Mutating a nanobody against a bacterial DUF4387 protein

The target was a bacterial DUF4387 domain-containing protein.

Target sequence: MKYKLIDVASVIRSKNSGPYELTFDVIFKDFDMYNKVKAAKAIDEKAFCRLYNIPESDIIKLVYFDPAKAVKVTIVRPIPSGALGETDVYGAQQHAPLMKYEFEL

Starting nanobody, numbered sequentially along the chain: QVQLVESGGGLVQAGGSLRLSCAASGITDSIDVLGWYRQAPGKERELVAGILLDFGVLYYADSVKGRFTISRDNAKNTVYLQMNSLKPEDTAVYYCAAITILPSDKDYWGQGTQVTVSS

Predicted complex (target, then binder):
């Protein structure tokens, strides 16, 4: 069965977690979908690397947090927050590729 | 060093309200969740409400949704739990907690504050 992340998540957000770090939270609508996604590892380092076109070495943290039905991903930023050429100094708009993510269970 | 100090517990009649406070100091970047757990006699400690610190996203146990509200005053480093429409089933020791999601990292707990709801 193929799913769109935007259809099963109640929250998809990004934020700078430091000058060189960008953090994403995905919170699922219910535990049934969360448990299936976790068991299948439907969001993992490889999927994130393909989605954001980054090497696996740029993944700092990817963890599942059961109480909140959440997946948290922290990555290295290629352009530090506030540097010349930065257009999203708060990191709030970096979740757009994740909004388009699709996966099979 | 993370330190968590709870206050605001006590005895209240069913239908009443209490506000718990947790003075939290030493919160580091490794802490992912700041929130409240409770433990009733003979039961395991259970999550009541929490804040995902990176985004300020709130979550609640189903048993307390619509009755409890978690909030944080960043200027005072204080986390609050407003408990309304209290039921005898809410009777427990309430613990402020600073939780790391990674299993190898340390979680931090306060001393607990007793909440007793009489019928």
């Amino acid at each position: 069965m193929k799913y769109k992340l935007i259809d099963v998540a109640s929250v998809i957000r990004s934020k700078n977690s430091g000058p060189y770090e960008l953090t994403f939270d995905v919170i699922f609508k219910d535990f049934d979908m969360y448990n299936k996604v976790k068991a299948a590892k439907a969001i993992d380092e490889k999927a994130f690397c393909r989605l954001y076109n980054i090497p696996e070495s740029d993944i700092i943290k990817l963890v599942y947090f059961d109480p909140a039905k959440a997946v948290k991903v922290t990555i290295v930023r290629p352009i530090p927050s506030g540097a010349l050429g930065e257009t999203d100094v708060y990191g709030a708009q970096q979740h757009a590729p994740l909004m388009k993510y699709e996966f099979e269970l | 060093q993370v330190q968590l100090v709870e206050s605001g517990g006590g005895l209240v009649q069913a239908g009443g309200s209490l506000r718990l406070s947790c003075a939290a100091s030493g919160i580091t970047d490794s802490i992912d969740v700041l929130g409240w757990y409770r433990q009733a006699p003979g039961k395991e400690r259970e999550l009541v409400a929490g804040i995902l610190l990176d985004f300020g996203v709130l979550y609640y146990a189903d048993s307390v949704k619509g009755r409890f509200t978690i909030s944080r005053d960043n200027a005072k480093n204080t986390v609050y739990l407003q408990m309304n429409s209290l039921k005898p089933e809410d009777t427990a020791v309430y613990y402020c907690a600073a939780i790391t999601i990674l299993p190898s990292d340390k979680d931090y707990w306060g001393q607990g504050t007793q909440v007793t709801v009489s019928s």

All structures and binding effects here were predicted by computation, and none was measured experimentally.

The first variant combined L52→F, D54→R and Y59→R in the binder's CDR2, and it underperformed the starting nanobody in silico. Neither sequence could be placed reliably on the target, so no contact explained the difference. The starting nanobody remained the parent sequence, the one on which new mutations were made and against which they were judged.

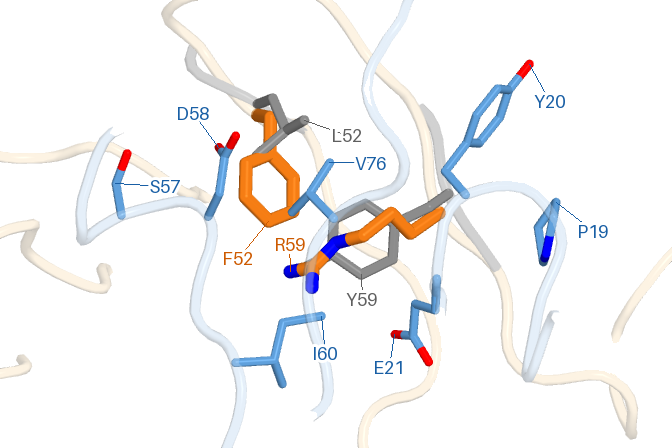
Y59→R and L52→F near target Y20, E21 and D58, with the old binder overlaid on the new pose, old side chains in gray, new ones in orange and target residues in blue. Only one of the repeated predictions is pictured each time, with dashes for its possible hydrogen bonds; only those that persist from model to model count as bonds in the text.

With F55→Y in CDR2 and P103→Y in CDR3, predicted affinity rose sharply. The model now settled on a well-defined complex. Binder Y55 lay against target V11, R13, D25 and I27 and formed a hydrogen bond to D25, while binder Y103 rested on target K61. Tyrosine plausibly suited the mixed patch around D25 because its ring can cover nonpolar atoms while its hydroxyl bonds to a carboxylate. The share due to each mutation was unknown, and both entered the parent sequence.

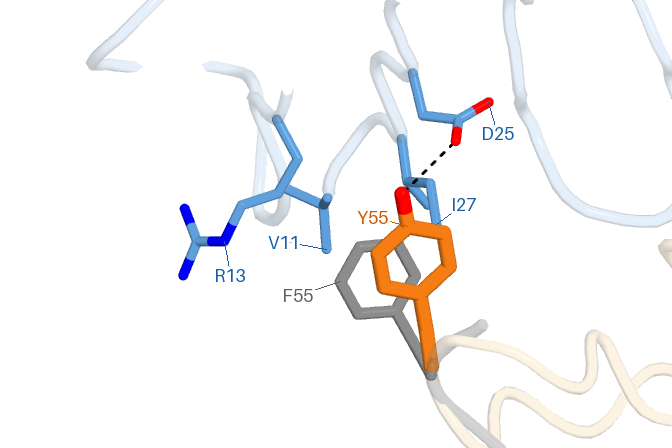
F55→Y beside target V11, R13, D25 and I27, with the old binder overlaid on the new pose.

T28→D in CDR1, L58→P in CDR2 and K106→R in CDR3 together outperformed the parent sequence in silico. None of these positions touched the target consistently before or after, so the contacts did not explain the gain. An indirect effect, such as proline stiffening CDR2, was possible. All three mutations were carried forward.

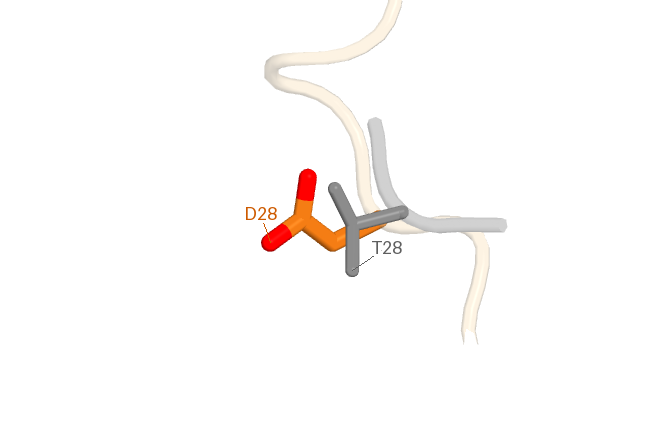
T28→D, with no target residue near enough to be shown.

Pairing Y59→S with Y103→F made predicted affinity fall steeply. Binder Y59 had covered target F65, P67 and A68, whereas the small serine offered only a hydrogen bond to the backbone of P67. Binder F103 merely grazed target K61. The new bond probably could not repay the lost nonpolar contact, although the two mutations could not be judged separately. Neither was kept.

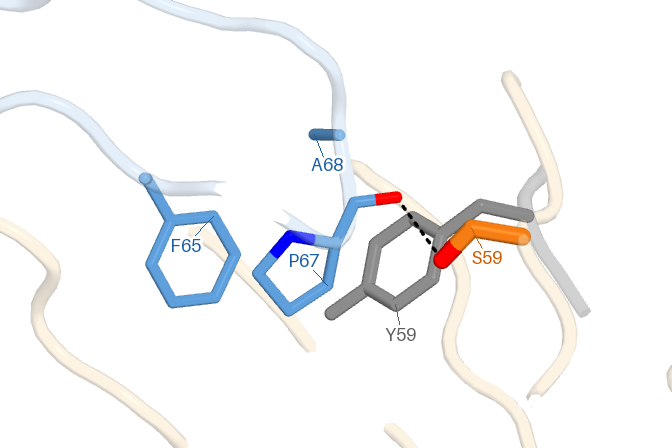
Y59→S beside target F65, P67 and A68.

L53→I in CDR2 and T100→H in CDR3 left predicted affinity essentially unchanged. Both positions neighbored binder residues at the interface, but neither made lasting contact with the target in its old or new form. The parent sequence stayed as it was.

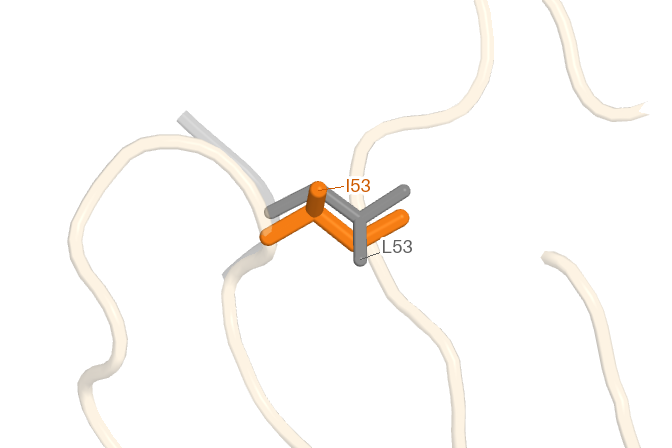
L53→I, with no target residue in close range.

A variant carrying L53→V, Y103→R and R106→L underperformed in silico and was dropped. Binder positions 53 and 106 stayed clear of the target, and R103 lost the contact that tyrosine had made with target K61. Arginine may have been a poor neighbor for a lysine, as both are positively charged. Binder L102 gained a backbone hydrogen bond to K61, which evidently did not compensate.

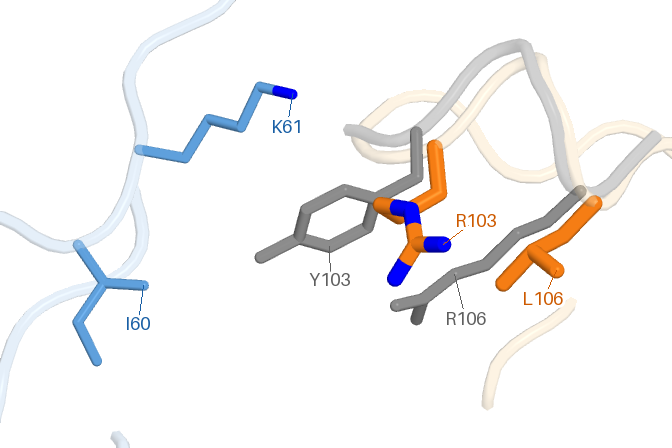
Y103→R and R106→L, shown with target I60 and K61.

Predicted affinity fell with Y55→E and L102→E. Binder E55 still reached target R13 and I27, but it lost V11 and the hydrogen bond to D25, and it probably repelled that aspartate. In CDR3, E102 retained target K61 and K72 and bonded to T74, but gave up the nonpolar V63 that leucine had touched. Binder D54 gained contact with target K15, while binder D32 and Y103 stopped resting against K72 and K61, respectively. Nearby positive charges on the target were apparently not enough to favor this pair of glutamates, and both were discarded.

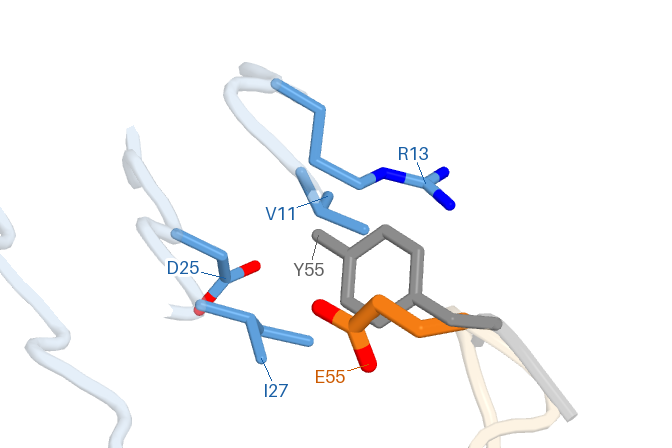
Y55→E among target V11, R13, D25 and I27.

The combination of Y55→W and Y103→E underperformed by a wide margin in silico. Tryptophan still hydrogen-bonded to target D25 and touched R13, but it lost V11 and I27, suggesting that the larger ring fitted the patch less well. Binder E103 did not hold on to target K61 despite their opposite charges. New contacts from binder D54, V57 and L102 to target K15, I27 and K61, respectively, did not rescue the variant, and the parent sequence stood.

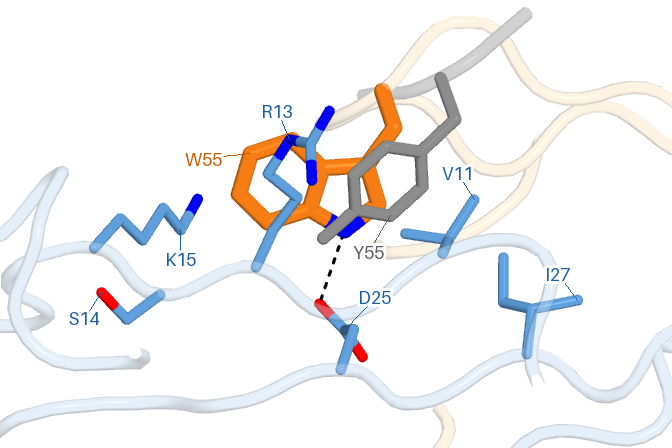
Y55→W with target V11, R13, K15, D25 and I27.

When Y55→L was combined with Y59→D, predicted affinity fell drastically. The model could no longer position the nanobody with any certainty. Leucine lacked the ring and hydroxyl that had engaged target D25 and its neighbors, and aspartate put a charge where tyrosine had met the nonpolar F65, P67 and A68. Removing both CDR2 tyrosines probably deprived the interface of its anchors, and neither mutation was retained.

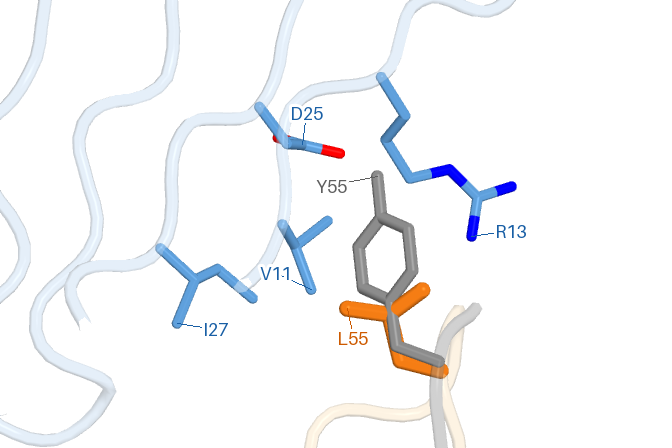
Y55→L, shown with target V11, R13, D25 and I27.

V33→A in CDR1 and V57→I in CDR2 outperformed the parent sequence in silico. The longer I57 just brushed target V11 and I27, where valine had made no stable contact. Meanwhile, A33 gave up valine's contact with target F65, and binder L52 lost its contact with I27. These changes did not obviously add up to a gain, though the smaller alanine may have let the loops settle differently. Both mutations joined the parent sequence.

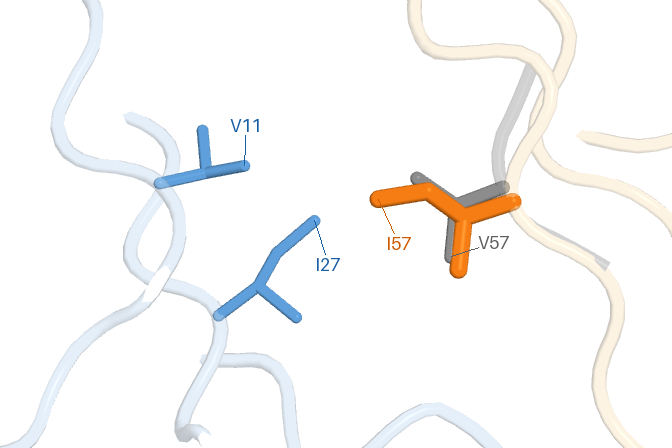
V57→I beside target V11 and I27.

The conservative mutations Y55→F, Y59→F and L102→V produced a large fall in predicted affinity. Both phenylalanines touched the same target residues as the tyrosines had, but F55 could not hydrogen-bond to D25. The shorter V102 no longer reached target V63, and binder Y103 slipped off K61, while binder D54 gained a salt bridge with target R13. The result fitted an important role for the Y55 hydroxyl, without separating it from the other changes. The variant was set aside.

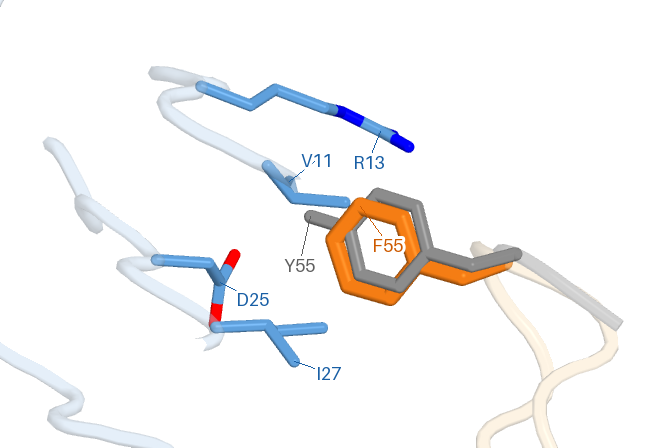
Y55→F against target V11, R13, D25 and I27.

Together, L102→F and Y103→T underperformed in silico and were not adopted. Binder F102 kept leucine's contacts with target K61, V63 and K72, extended to V73 and T74, and made a backbone hydrogen bond to K61. However, T103 hardly reached K61, and binder D32 no longer lay against target K72. Those losses may have outweighed the gains, or the ring may have been too bulky. Touching more of the target did not ensure a better prediction.

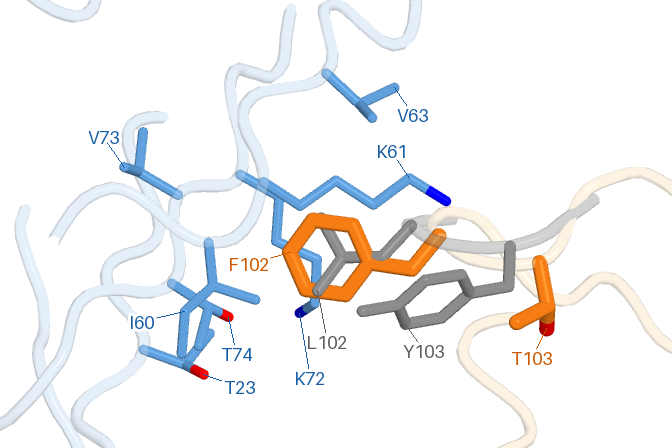
L102→F and Y103→T near target K61, V63, K72, V73 and T74.

Predicted affinity fell markedly with Y59→M in CDR2 and I99→M and I101→M in CDR3. Binder M59 kept target P67 and A68 but lost F65, and M99 lost F65 as well. Binder M101 retained target F65 and K72 but traded V63 for A70, and binder D32 stopped resting against K72. Methionine is nonpolar but flexible, so the surface around F65 probably favored the firmer shapes of a ring and branched side chains. The parent sequence was retained.

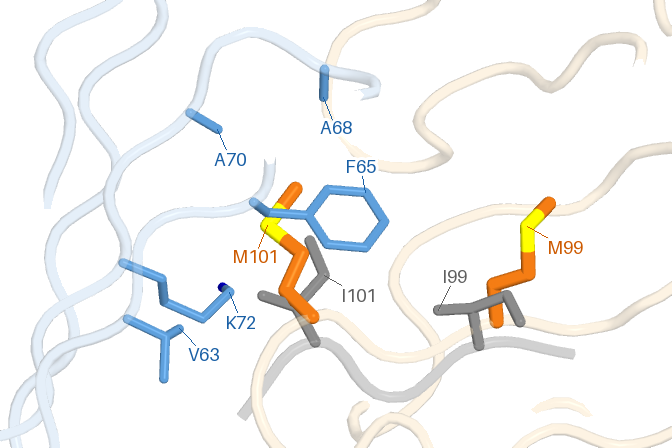
I101→M and I99→M near target V63, F65, A70 and K72.

A variant with I31→T in CDR1 and S104→P in CDR3 performed on a par with the parent sequence in silico. Neither position engaged the target persistently, which may explain why added polarity at one and a constrained backbone at the other were tolerated. The mutations were not carried forward.

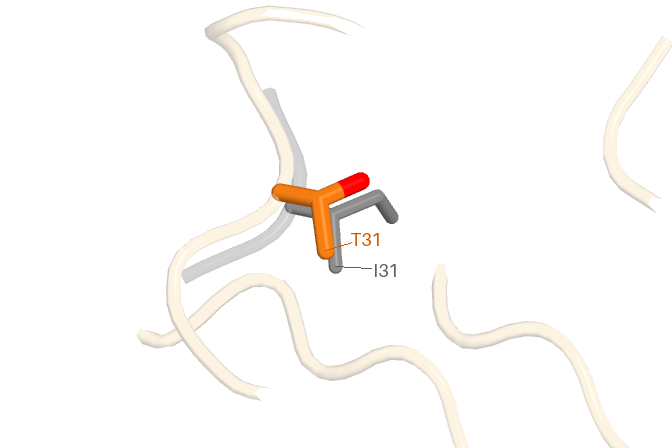
I31→T, with no target residue close enough to appear.

D54→N and I57→Y in CDR2 made predicted affinity fall. Binder D54 had formed a salt bridge with target K15 while sitting near the like-charged D25. Neutral asparagine removed both the attraction and the repulsion and made no lasting contact. Binder Y57 lay against target I27 and A68 and hydrogen-bonded to K69. The salt bridge may have been worth more than these additions, or tyrosine may have crowded the site. Both mutations were rejected.

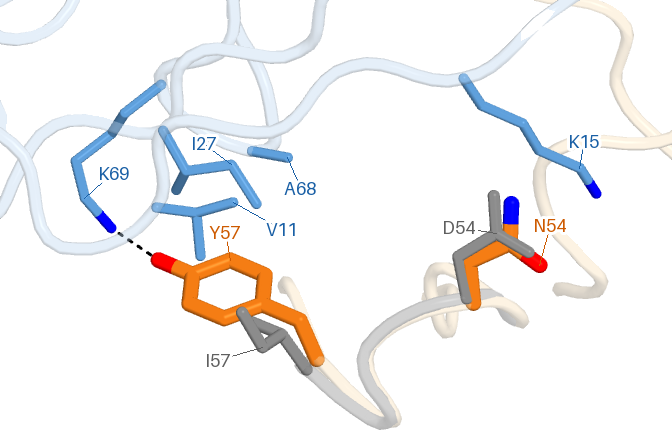
I57→Y and D54→N with target K15, I27, A68 and K69.

I31→T, this time paired with D105→E in CDR3, had no appreciable effect on predicted affinity. Binder position 31 again stayed clear of the target, and lengthening the acidic side chain at 105 brought no contact. The parent sequence was unchanged.

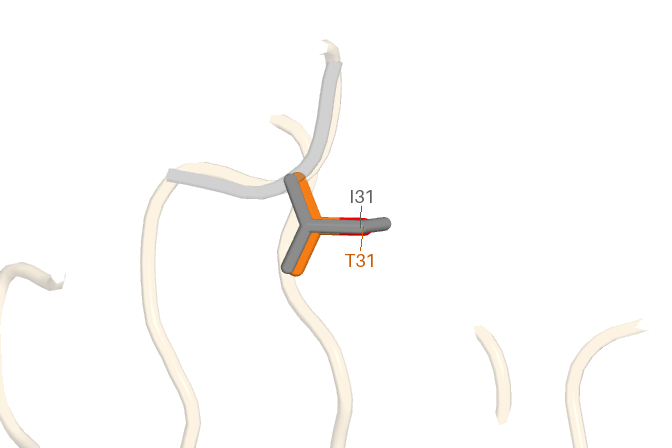
I31→T, shown without target residues because none lies nearby.

The variant with Y55→P, I57→K and L102→F underperformed heavily in silico. Of tyrosine's target partners, proline kept only I27, losing V11, R13 and the bond to D25. Binder K57 touched target I27 and hydrogen-bonded to S10, but brought a positive charge near K69. Binder F102 again spread onto target V73 and T74, while Y103 lost K61. Binder D54 moved away from target D25 and formed a salt bridge with R13. Losing Y55 was a likely contributor to the decline, and none of the mutations was kept.

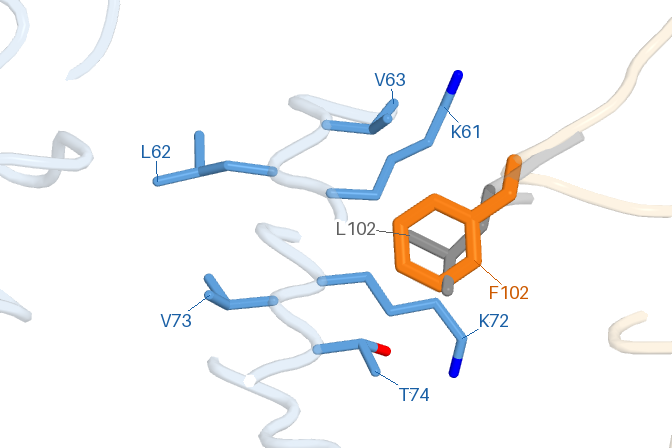
L102→F alongside target K61, V63, K72, V73 and T74.

Predicted affinity held about level with L53→I, T100→Y and D105→E, so the parent sequence stayed. None of these positions made regular contact with the target. Binder L102 gained a backbone hydrogen bond to target K61 as Y103 lost its hold there, suggesting that the Y103 contact was not indispensable.

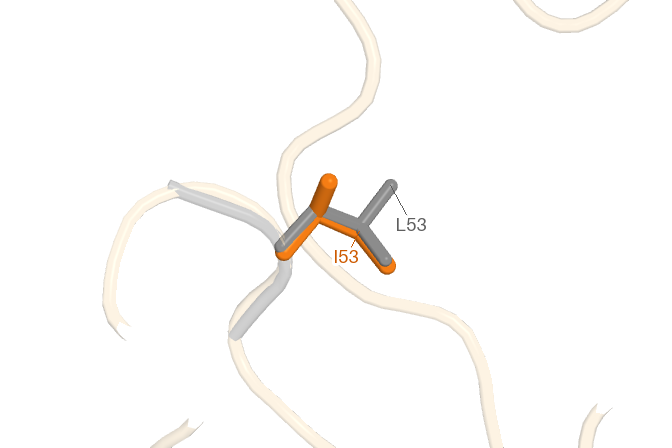
L53→I, with no target residue within drawing distance.

The best design overall carried T28→D, V33→A, F55→Y, V57→I, L58→P, P103→Y and K106→R. It far outperformed the starting nanobody in silico and had a confidently modelled interface.

Final sequence: QVQLVESGGGLVQAGGSLRLSCAASGIDDSIDALGWYRQAPGKERELVAGILLDYGIPYYADSVKGRFTISRDNAKNTVYLQMNSLKPEDTAVYYCAAITILYSDRDYWGQGTQVTVSS

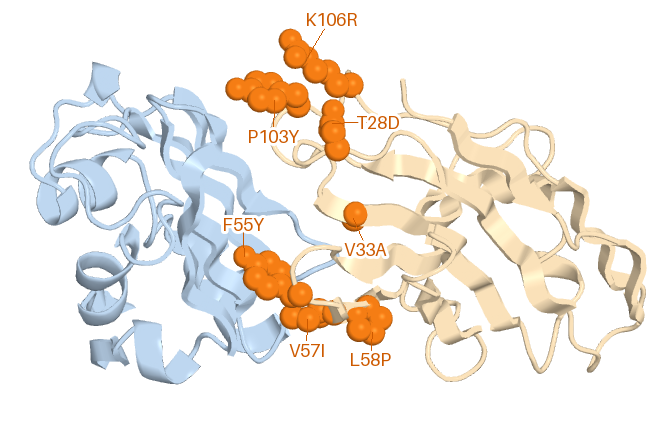
The whole final complex, with the target in pale blue, the binder in pale orange and side chains that differ from the start as orange spheres.

On this target, the predictions favored two tyrosines in the binder's CDR2. Y55 supplied a ring for target V11, R13 and I27 and a hydroxyl for D25. Y59 covered target F65, P67 and A68, with binder L47 and L52 also touching P67 and A68, respectively. In CDR3, they favored branched nonpolar side chains: I99 on target F65, I101 on V63, F65 and K72, and L102 on K61, V63 and K72. Tyrosine was also preferred at binder position 103, beside target K61, although that contact came and went. Acidic binder residues D32 and D54 completed the interface through salt bridges with target K72 and K15.

The predictions argued against replacing the tyrosines, changing the size or flexibility of the nonpolar CDR3 side chains, neutralizing binder D54, or adding like charges near target D25, K61 or K69. Because the mutations came in groups, these preferences remained inferences. Binder positions 31, 53, 100, 104 and 105 tolerated some change but offered no predicted gain.